# Substitutions in a nanobody directed at a DUF7661 domain-containing protein

The target, a DUF7661 domain-containing protein, is represented by this sequence: MNTHARYFDLFGRIVSIVRQQGRWQAYDFGAEGKRRPADFQIPDFVEADELLQYLDDLFHEDATPRHPAVVEMPPPAP

The starting binder is a 123-residue nanobody: EVQLVESGGGLVQPGGSLRLSCAASGFRRSILLYIGWVRRAPGKGEELVARLSLVRGETYYADSVKGRFTISADISKNTAYLQMNSLRVEDTAVYYCARIRWTGRDEITFDIWGQGTLVTVSS

Here is the predicted structure of the unmutated complex.
């Protein structure tokens, strides 16, 4: 388990985000445990405590009454 | 602490132009990722005149200013702008910049406000 990665539920889409070499790296987390680079970017000047709000702003059109916001989640079980 | 400071207001004749600036003070350049301009005129409520999402690459303009006002931002200068052309007397208002957040699919809120800059359009 990568203790530096944070996991987010983007309305059913699970992504992991890690800071590497001064840059944000985001990956889609597949059912097989494989990851692929996500199709969005996070500017380097976004702070760690701003990730959740940044993702909410980016994906707000996917919000529903049952799932009104992006949720930070614990690492998925292996 | 992050603050927004507007400048560039003043007295201008109808048909004139002004450029408002909204400088973010502090270390967080992310405040400008989603920014808007709101105006308050005497006897009227708030009107969102423009917003810019650098997160989504989108702009919005109120019908009352469309084609005359342009919102922009320069992240390297930590500053947003409102270019106001073809000004009319009804554009007279205090103009505020504010940080915008989505709070649902179609709902927004303004959680950081500047102190405002007065624009007076008069002969």
């Amino acid at each position: 388990m990568n203790t530096h990665a944070r996991y987010f539920d983007l309305f059913g889409r699970i992504v992991s985000i890690v800071r590497q070499q001064g840059r944000w790296q985001a990956y889609d987390f597949g059912a097989e445990g494989k990851r692929r680079p996500a199709d969005f970017q996070i500017p380097d000047f976004v702070e760690a405590d701003e990730l959740l709000q940044y993702l909410d702003d980016l994906f707000h059109e996917d919000a529903t009454p049952r799932h009104p916001a992006v949720v930070e989640m614990p690492p998925p079980a292996p | 602490e992050v603050q927004l400071v507007e400048s560039g207001g003043g007295l201008v004749q109808p048909g004139g132009s002004l450029r408002l600036s909204c400088a973010a003070s502090g270390f967080r350049r992310s405040i400008l990722l989603y920014i808007g301009w709101v105006r308050r005129a005497p006897g009227k409520g708030e009107e969102l005149v423009a917003r810019l999402s650098l997160v989504r690459g989108e702009t919005y303009y109120a019908d009352s200013v469309k084609g005359r006002f342009t919102i922009s931002a320069d992240i390297s200068k930590n500053t947003a702008y409102l270019q106001m052309n073809s000004l009319r007397v009804e554009d007279t208002a205090v103009y505020y910049c504010a940080r915008i957040r989505w709070t649902g699919r179609d709902e927004i809120t303004f959680d950081i406000w500047g102190q405002g800059t007065l624009v007076t359009v008069s002969s």

The site is a largely helical, acidic stretch of the target. In the binder's CDR1, R28 forms salt bridges with target D49 and E50, S30 hydrogen-bonds to target E50, and R29, S30 and L33 gather around target F45, as does framework I75. In CDR2, V55 rests against target Y54, D57 and L58, while R56 pairs with target E61. CDR3 places R101, W102 and R105 along the target from Q53 to A63.

Residues are numbered sequentially along each chain, without an antibody scheme. All structures and outcomes are computed predictions, and no binding was measured. Each mutant is built on and compared with the working design, the best binder so far.

## S30K

The predicted consequence of S30K for complex formation is a large loss. The serine lies against target F45 and hydrogen-bonds to E50, whereas the lysine mutant cannot be placed reliably. A charge complementary to target E50 is evidently insufficient, perhaps because space is tight.

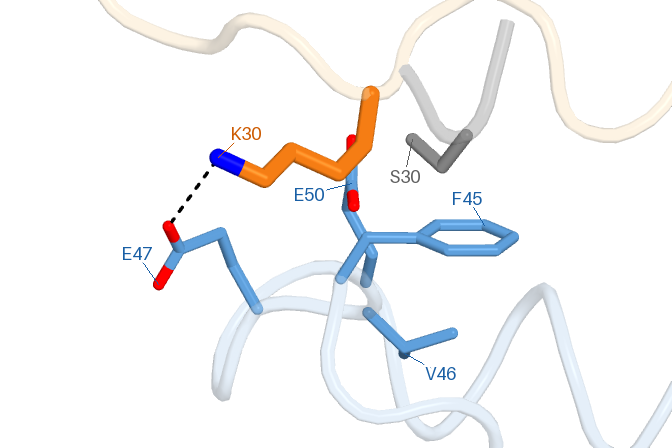
S30K beside target F45, V46, E47 and E50, with the old side chain gray, the new one orange and target residues blue. In every panel, a dashed line is a polar contact in that particular model; the discussion ignores those that don't recur across predictions.

## R28H/S30G/V55I

Per the model, R28H/S30G/V55I probably impairs recognition of the target. Binder H28 offers a hydrogen bond to target E50 in place of arginine's salt bridges, and G30 loses serine's hydrogen bond and only grazes target F45. Binder I55 keeps valine's partners, which suggests, without proving, that the cost lies in CDR1.

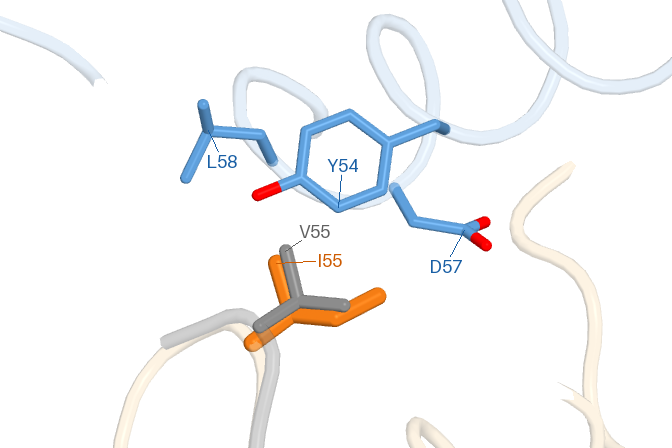
V55I with target Y54, D57 and L58.

## S30F

Were the binder to take on S30F, the expected result would be a large loss of binding. Phenylalanine lacks the hydroxyl that bonds to target E50, and no credible complex emerges. As with lysine, crowding near target F45 is a plausible cause.

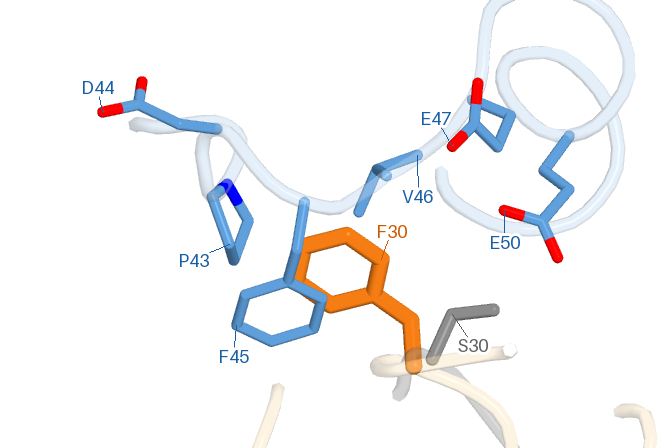
S30F, laid onto the earlier design's pose, near target F45, V46, E47 and E50.

## W102H

For W102H, the computed effect on complex formation is a gain. Tryptophan leans on target D57 and H60, with a backbone hydrogen bond to D57. Histidine gives up the packing against D57 but keeps the rest, adding a hydrogen bond to target H60 and a backbone bond to target Q53. These polar contacts may explain the gain, and the mutant becomes the working design.

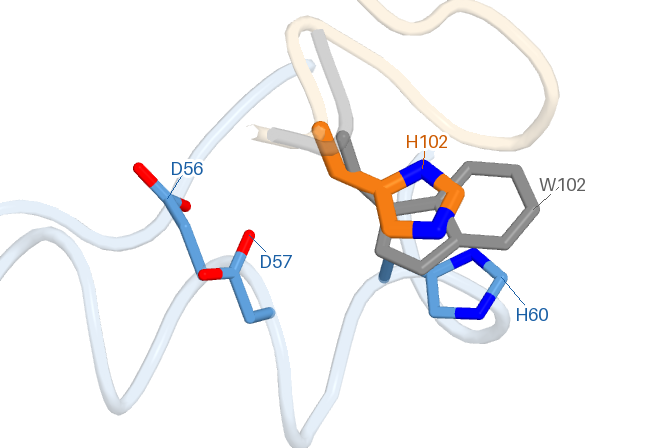
W102H with target D56, D57 and H60.

## S30R/V55Y/R56I

According to the model, S30R/V55Y/R56I probably impairs recognition severely. No dependable binding arrangement is found. The substitutions enlarge the side chains facing target F45 and Y54 and remove the charge paired with target E61, so any of them could be responsible.

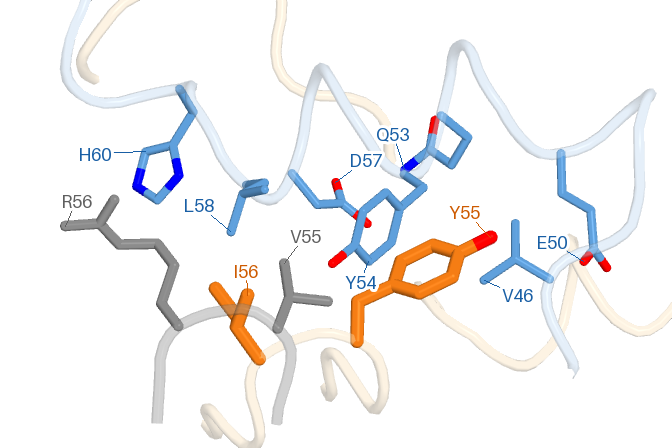
V55Y and R56I near target Y54, D57, L58 and H60.

## Y34L/R101L/H102W

Introducing Y34L/R101L/H102W is predicted to improve binding. Binder L34 takes over tyrosine's contact with target D57, and L101 stays against target Q53 without arginine's hydrogen bond. The restored W102 keeps the backbone bonds to target Q53 and D57 and exchanges the hydrogen bond to H60 for packing against D57. Binder R56 loses touch with target H60.

Compact leucines may fit the helix surface more easily, although the contacts do not clearly explain the gain. All three substitutions pass into the working design.

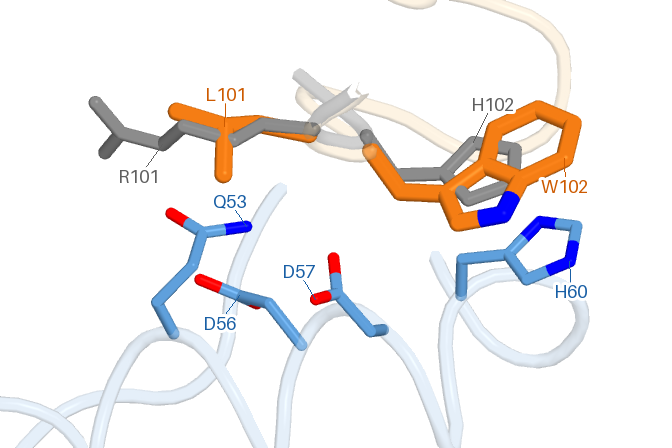
H102W and R101L with target Q53, D56, D57 and H60.

## R56E

R56E brings a large loss in modelled complex formation. Arginine forms a salt bridge with target E61 and hydrogen-bonds to the backbone of target L58. Glutamate forfeits both and, despite bonding to target H60, sets a negative charge near E61. Binder E58 no longer sits near that same acid, but the relief apparently does not compensate.

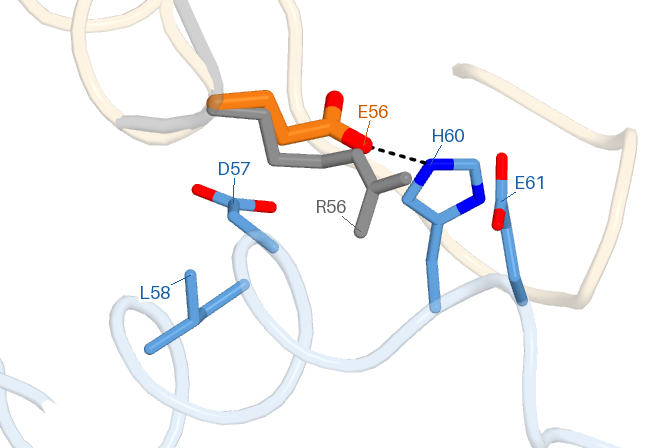
R56E with target D57, L58, H60 and E61.

## R28K/L33R/R105T

The model indicates that R28K/L33R/R105T probably weakens recognition greatly. The mutant has no trustworthy placement. Lysine preserves the charge at binder position 28, but L33R introduces a charge where leucine meets target F45 and Y54, and R105T shortens a side chain that reaches target E61. Their separate effects are unresolved.

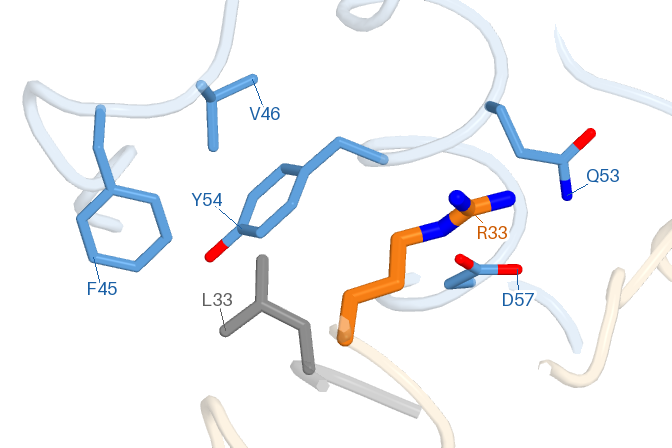
L33R, laid onto the earlier design's pose, near target F45, V46 and Y54.

## R56F/T103I/G104N

Were the binder to adopt R56F/T103I/G104N, predicted binding would fall sharply. The nanobody docks differently, with position 56 leaving target L58 and E61 for I14, F29 and M73. Binder positions 103 and 104 previously only brush the target; now I103 pairs its backbone with target I14 and F29, and N104 meets target R13. These new contacts seem a poor exchange for the original interface.

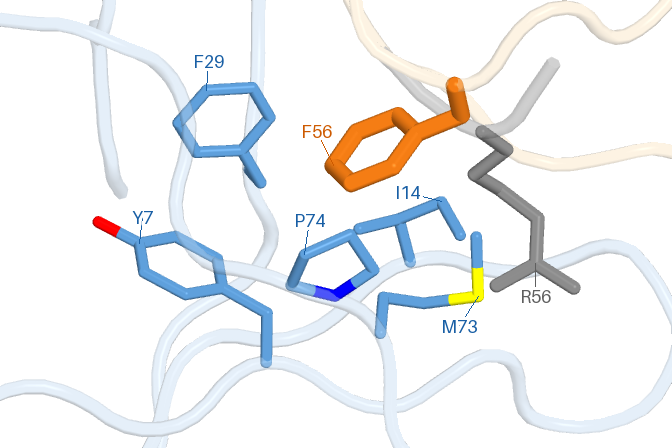
R56F, with the old binder laid onto the new pose, near target I14, F29 and M73.

## R28G

The predicted consequence of R28G for the complex is a loss. Arginine lies along target E47 and E50 and forms salt bridges with D49 and E50, whereas glycine makes no lasting contact. This single substitution suggests that the charge pairing contributes to the interface.

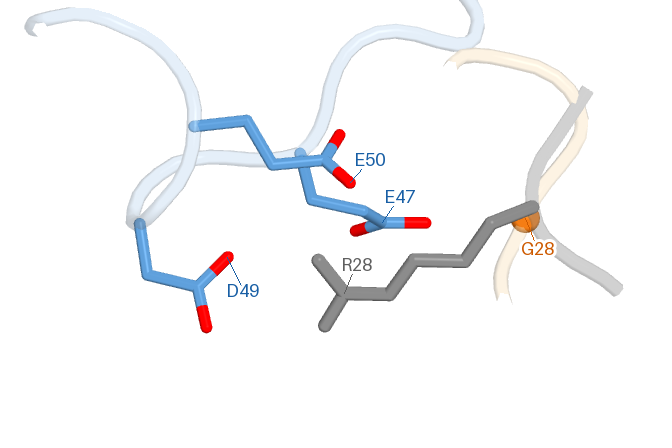
R28G with target E47, D49 and E50.

## R105Y

Per the model, R105Y probably does substantial harm to recognition. Tyrosine keeps the backbone bond to target H60 and the contact with A63, but leaves E61 for T64 and P65. Elsewhere, binder R56 loses its bonds to target L58 and E61, and binder W102 its backbone bond to target Q53. New hydrogen bonds from binder S53 and W102 to target D57 appear unable to offset this wider disruption.

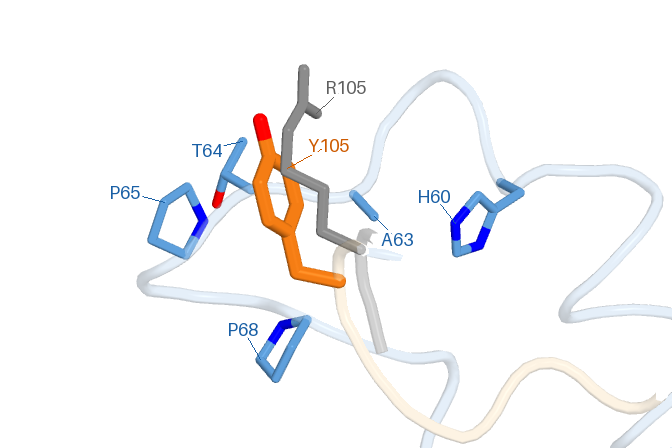
R105Y, with the old binder laid onto the new pose, near target H60, A63, T64 and P65.

## R29F

With R29F, the binder would be expected to bind far more weakly. Arginine rests against target F45, and although phenylalanine might seem a natural partner for that ring, the mutant yields no convincing complex. The original contact alone does not explain so large an effect.

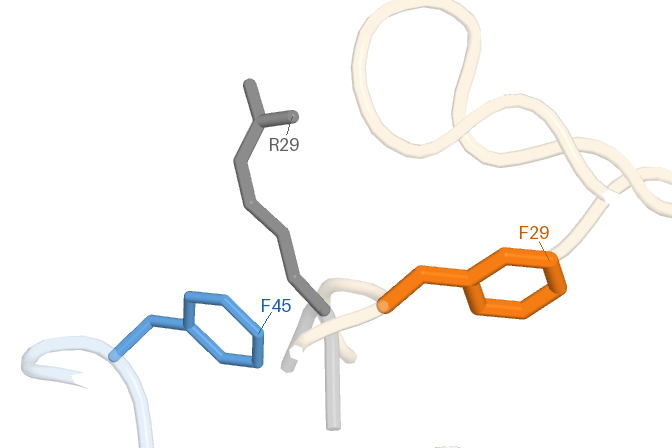
R29F, laid onto the earlier design's pose, beside target F45.

## L101T/W102L/R105K

For L101T/W102L/R105K, the computed effect on complex formation is a large loss. The replaced residues cover target Q53, D57, H60, E61 and A63, and without them the binder's placement becomes uncertain. Each new side chain is smaller, so together they may strip too much packing surface from CDR3.

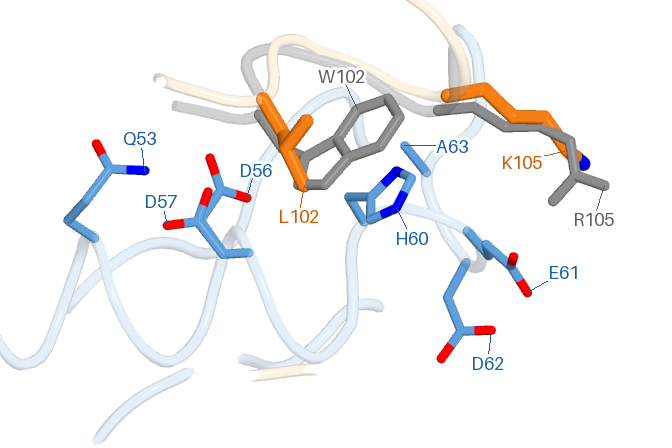
W102L and R105K near target Q53, D57, H60, E61 and A63.

## W102N

In the model, W102N probably impairs recognition severely. Yet asparagine, like tryptophan, makes backbone bonds to target Q53 and D57 and touches D57 and H60, so the contacts do not account for the outcome. Since histidine also serves well here, an aromatic ring against target H60 may be what matters.

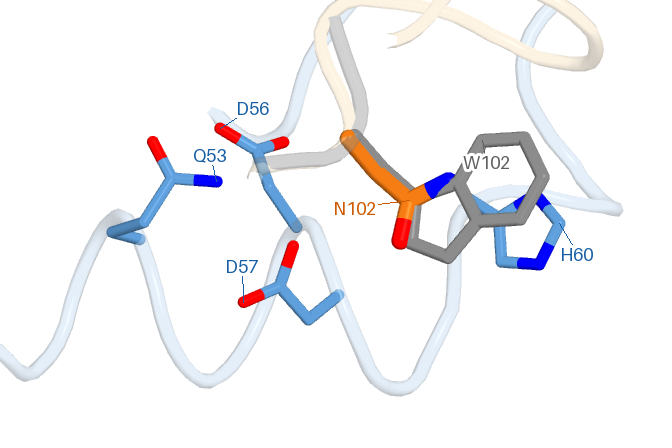
W102N with target Q53, D56, D57 and H60.

## R28S/L101R/T103I

Were the binder to acquire R28S/L101R/T103I, the predicted result would be a loss of binding. Binder S28 replaces arginine's salt bridges with a hydrogen bond to target E50, and I103 loses threonine's faint contact with target P68. Binder R101 gains a salt bridge to target D57, but neighbouring W102 loses its backbone bonds to target Q53 and D57. The added charge pair apparently does not repay the combined losses.

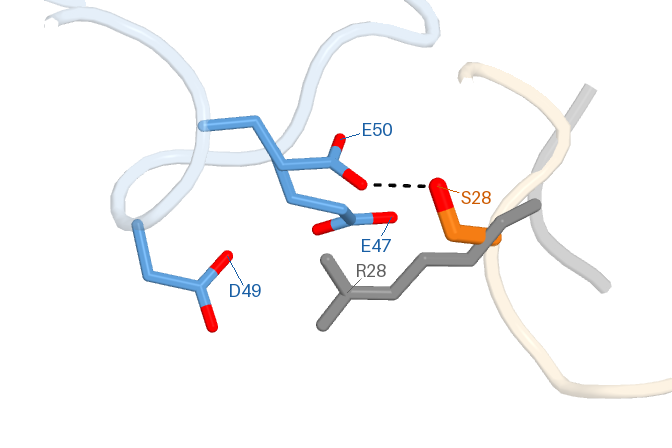
R28S in the triple mutant, with target E47, D49 and E50.

## R28S

R28S alone produces a loss in modelled complex formation. Serine scarcely reaches target E50, and the salt bridges to D49 and E50 disappear. As with glycine, the likely reason is that this acidic patch suits a long, positive side chain.

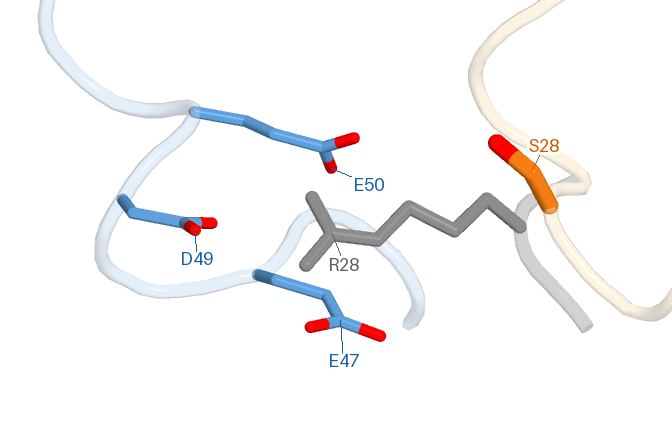
R28S alone, with target E47, D49 and E50.

## Y34L/R101L and the preferences of the target

The best design overall is the one obtained with Y34L/R101L/H102W. Because position 102 returns to tryptophan, it differs from the start only by Y34L/R101L. It is predicted to bind far better than the starting nanobody, with moderate confidence in the modelled interface.

Its sequence is: EVQLVESGGGLVQPGGSLRLSCAASGFRRSILLLIGWVRRAPGKGEELVARLSLVRGETYYADSVKGRFTISADISKNTAYLQMNSLRVEDTAVYYCARILWTGRDEITFDIWGQGTLVTVSS

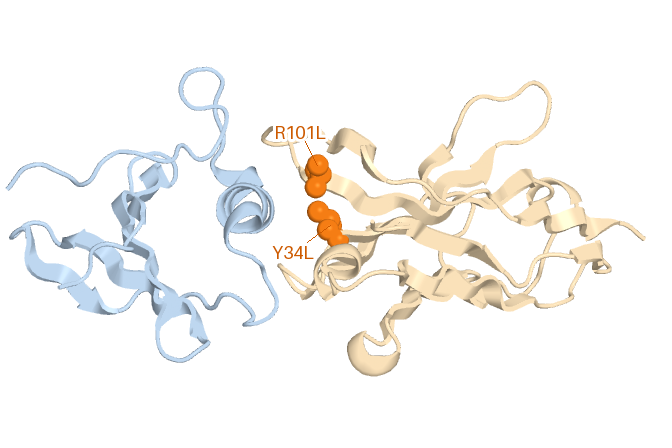
The final complex, with the target pale blue, the binder pale orange and side chains that differ from the start as orange spheres.

The predictions favor binder arginines at both ends of the acidic site: R28 for target D49 and E50, and R56 and R105 around target E61. Between them, they favor aliphatic side chains, with L34 on target D57 and L101 on target Q53, a pair whose individual contributions remain unknown. Binder L33 and V55 cover target F45, Y54 and L58, though neither is tested alone. Position 102 appears to need a ring, tryptophan or histidine, against target H60, with its backbone bonded to target Q53 and D57. Beside target F45, the favored residues are R29 and a small, hydrogen-bonding S30.

The predictions argue against bulk at binder position 30, short side chains at 28, a negative charge at 56, asparagine at 102, phenylalanine at 29 and tyrosine at 105. They also favor preserving the existing salt bridges and backbone bonds over gaining new contacts at their expense.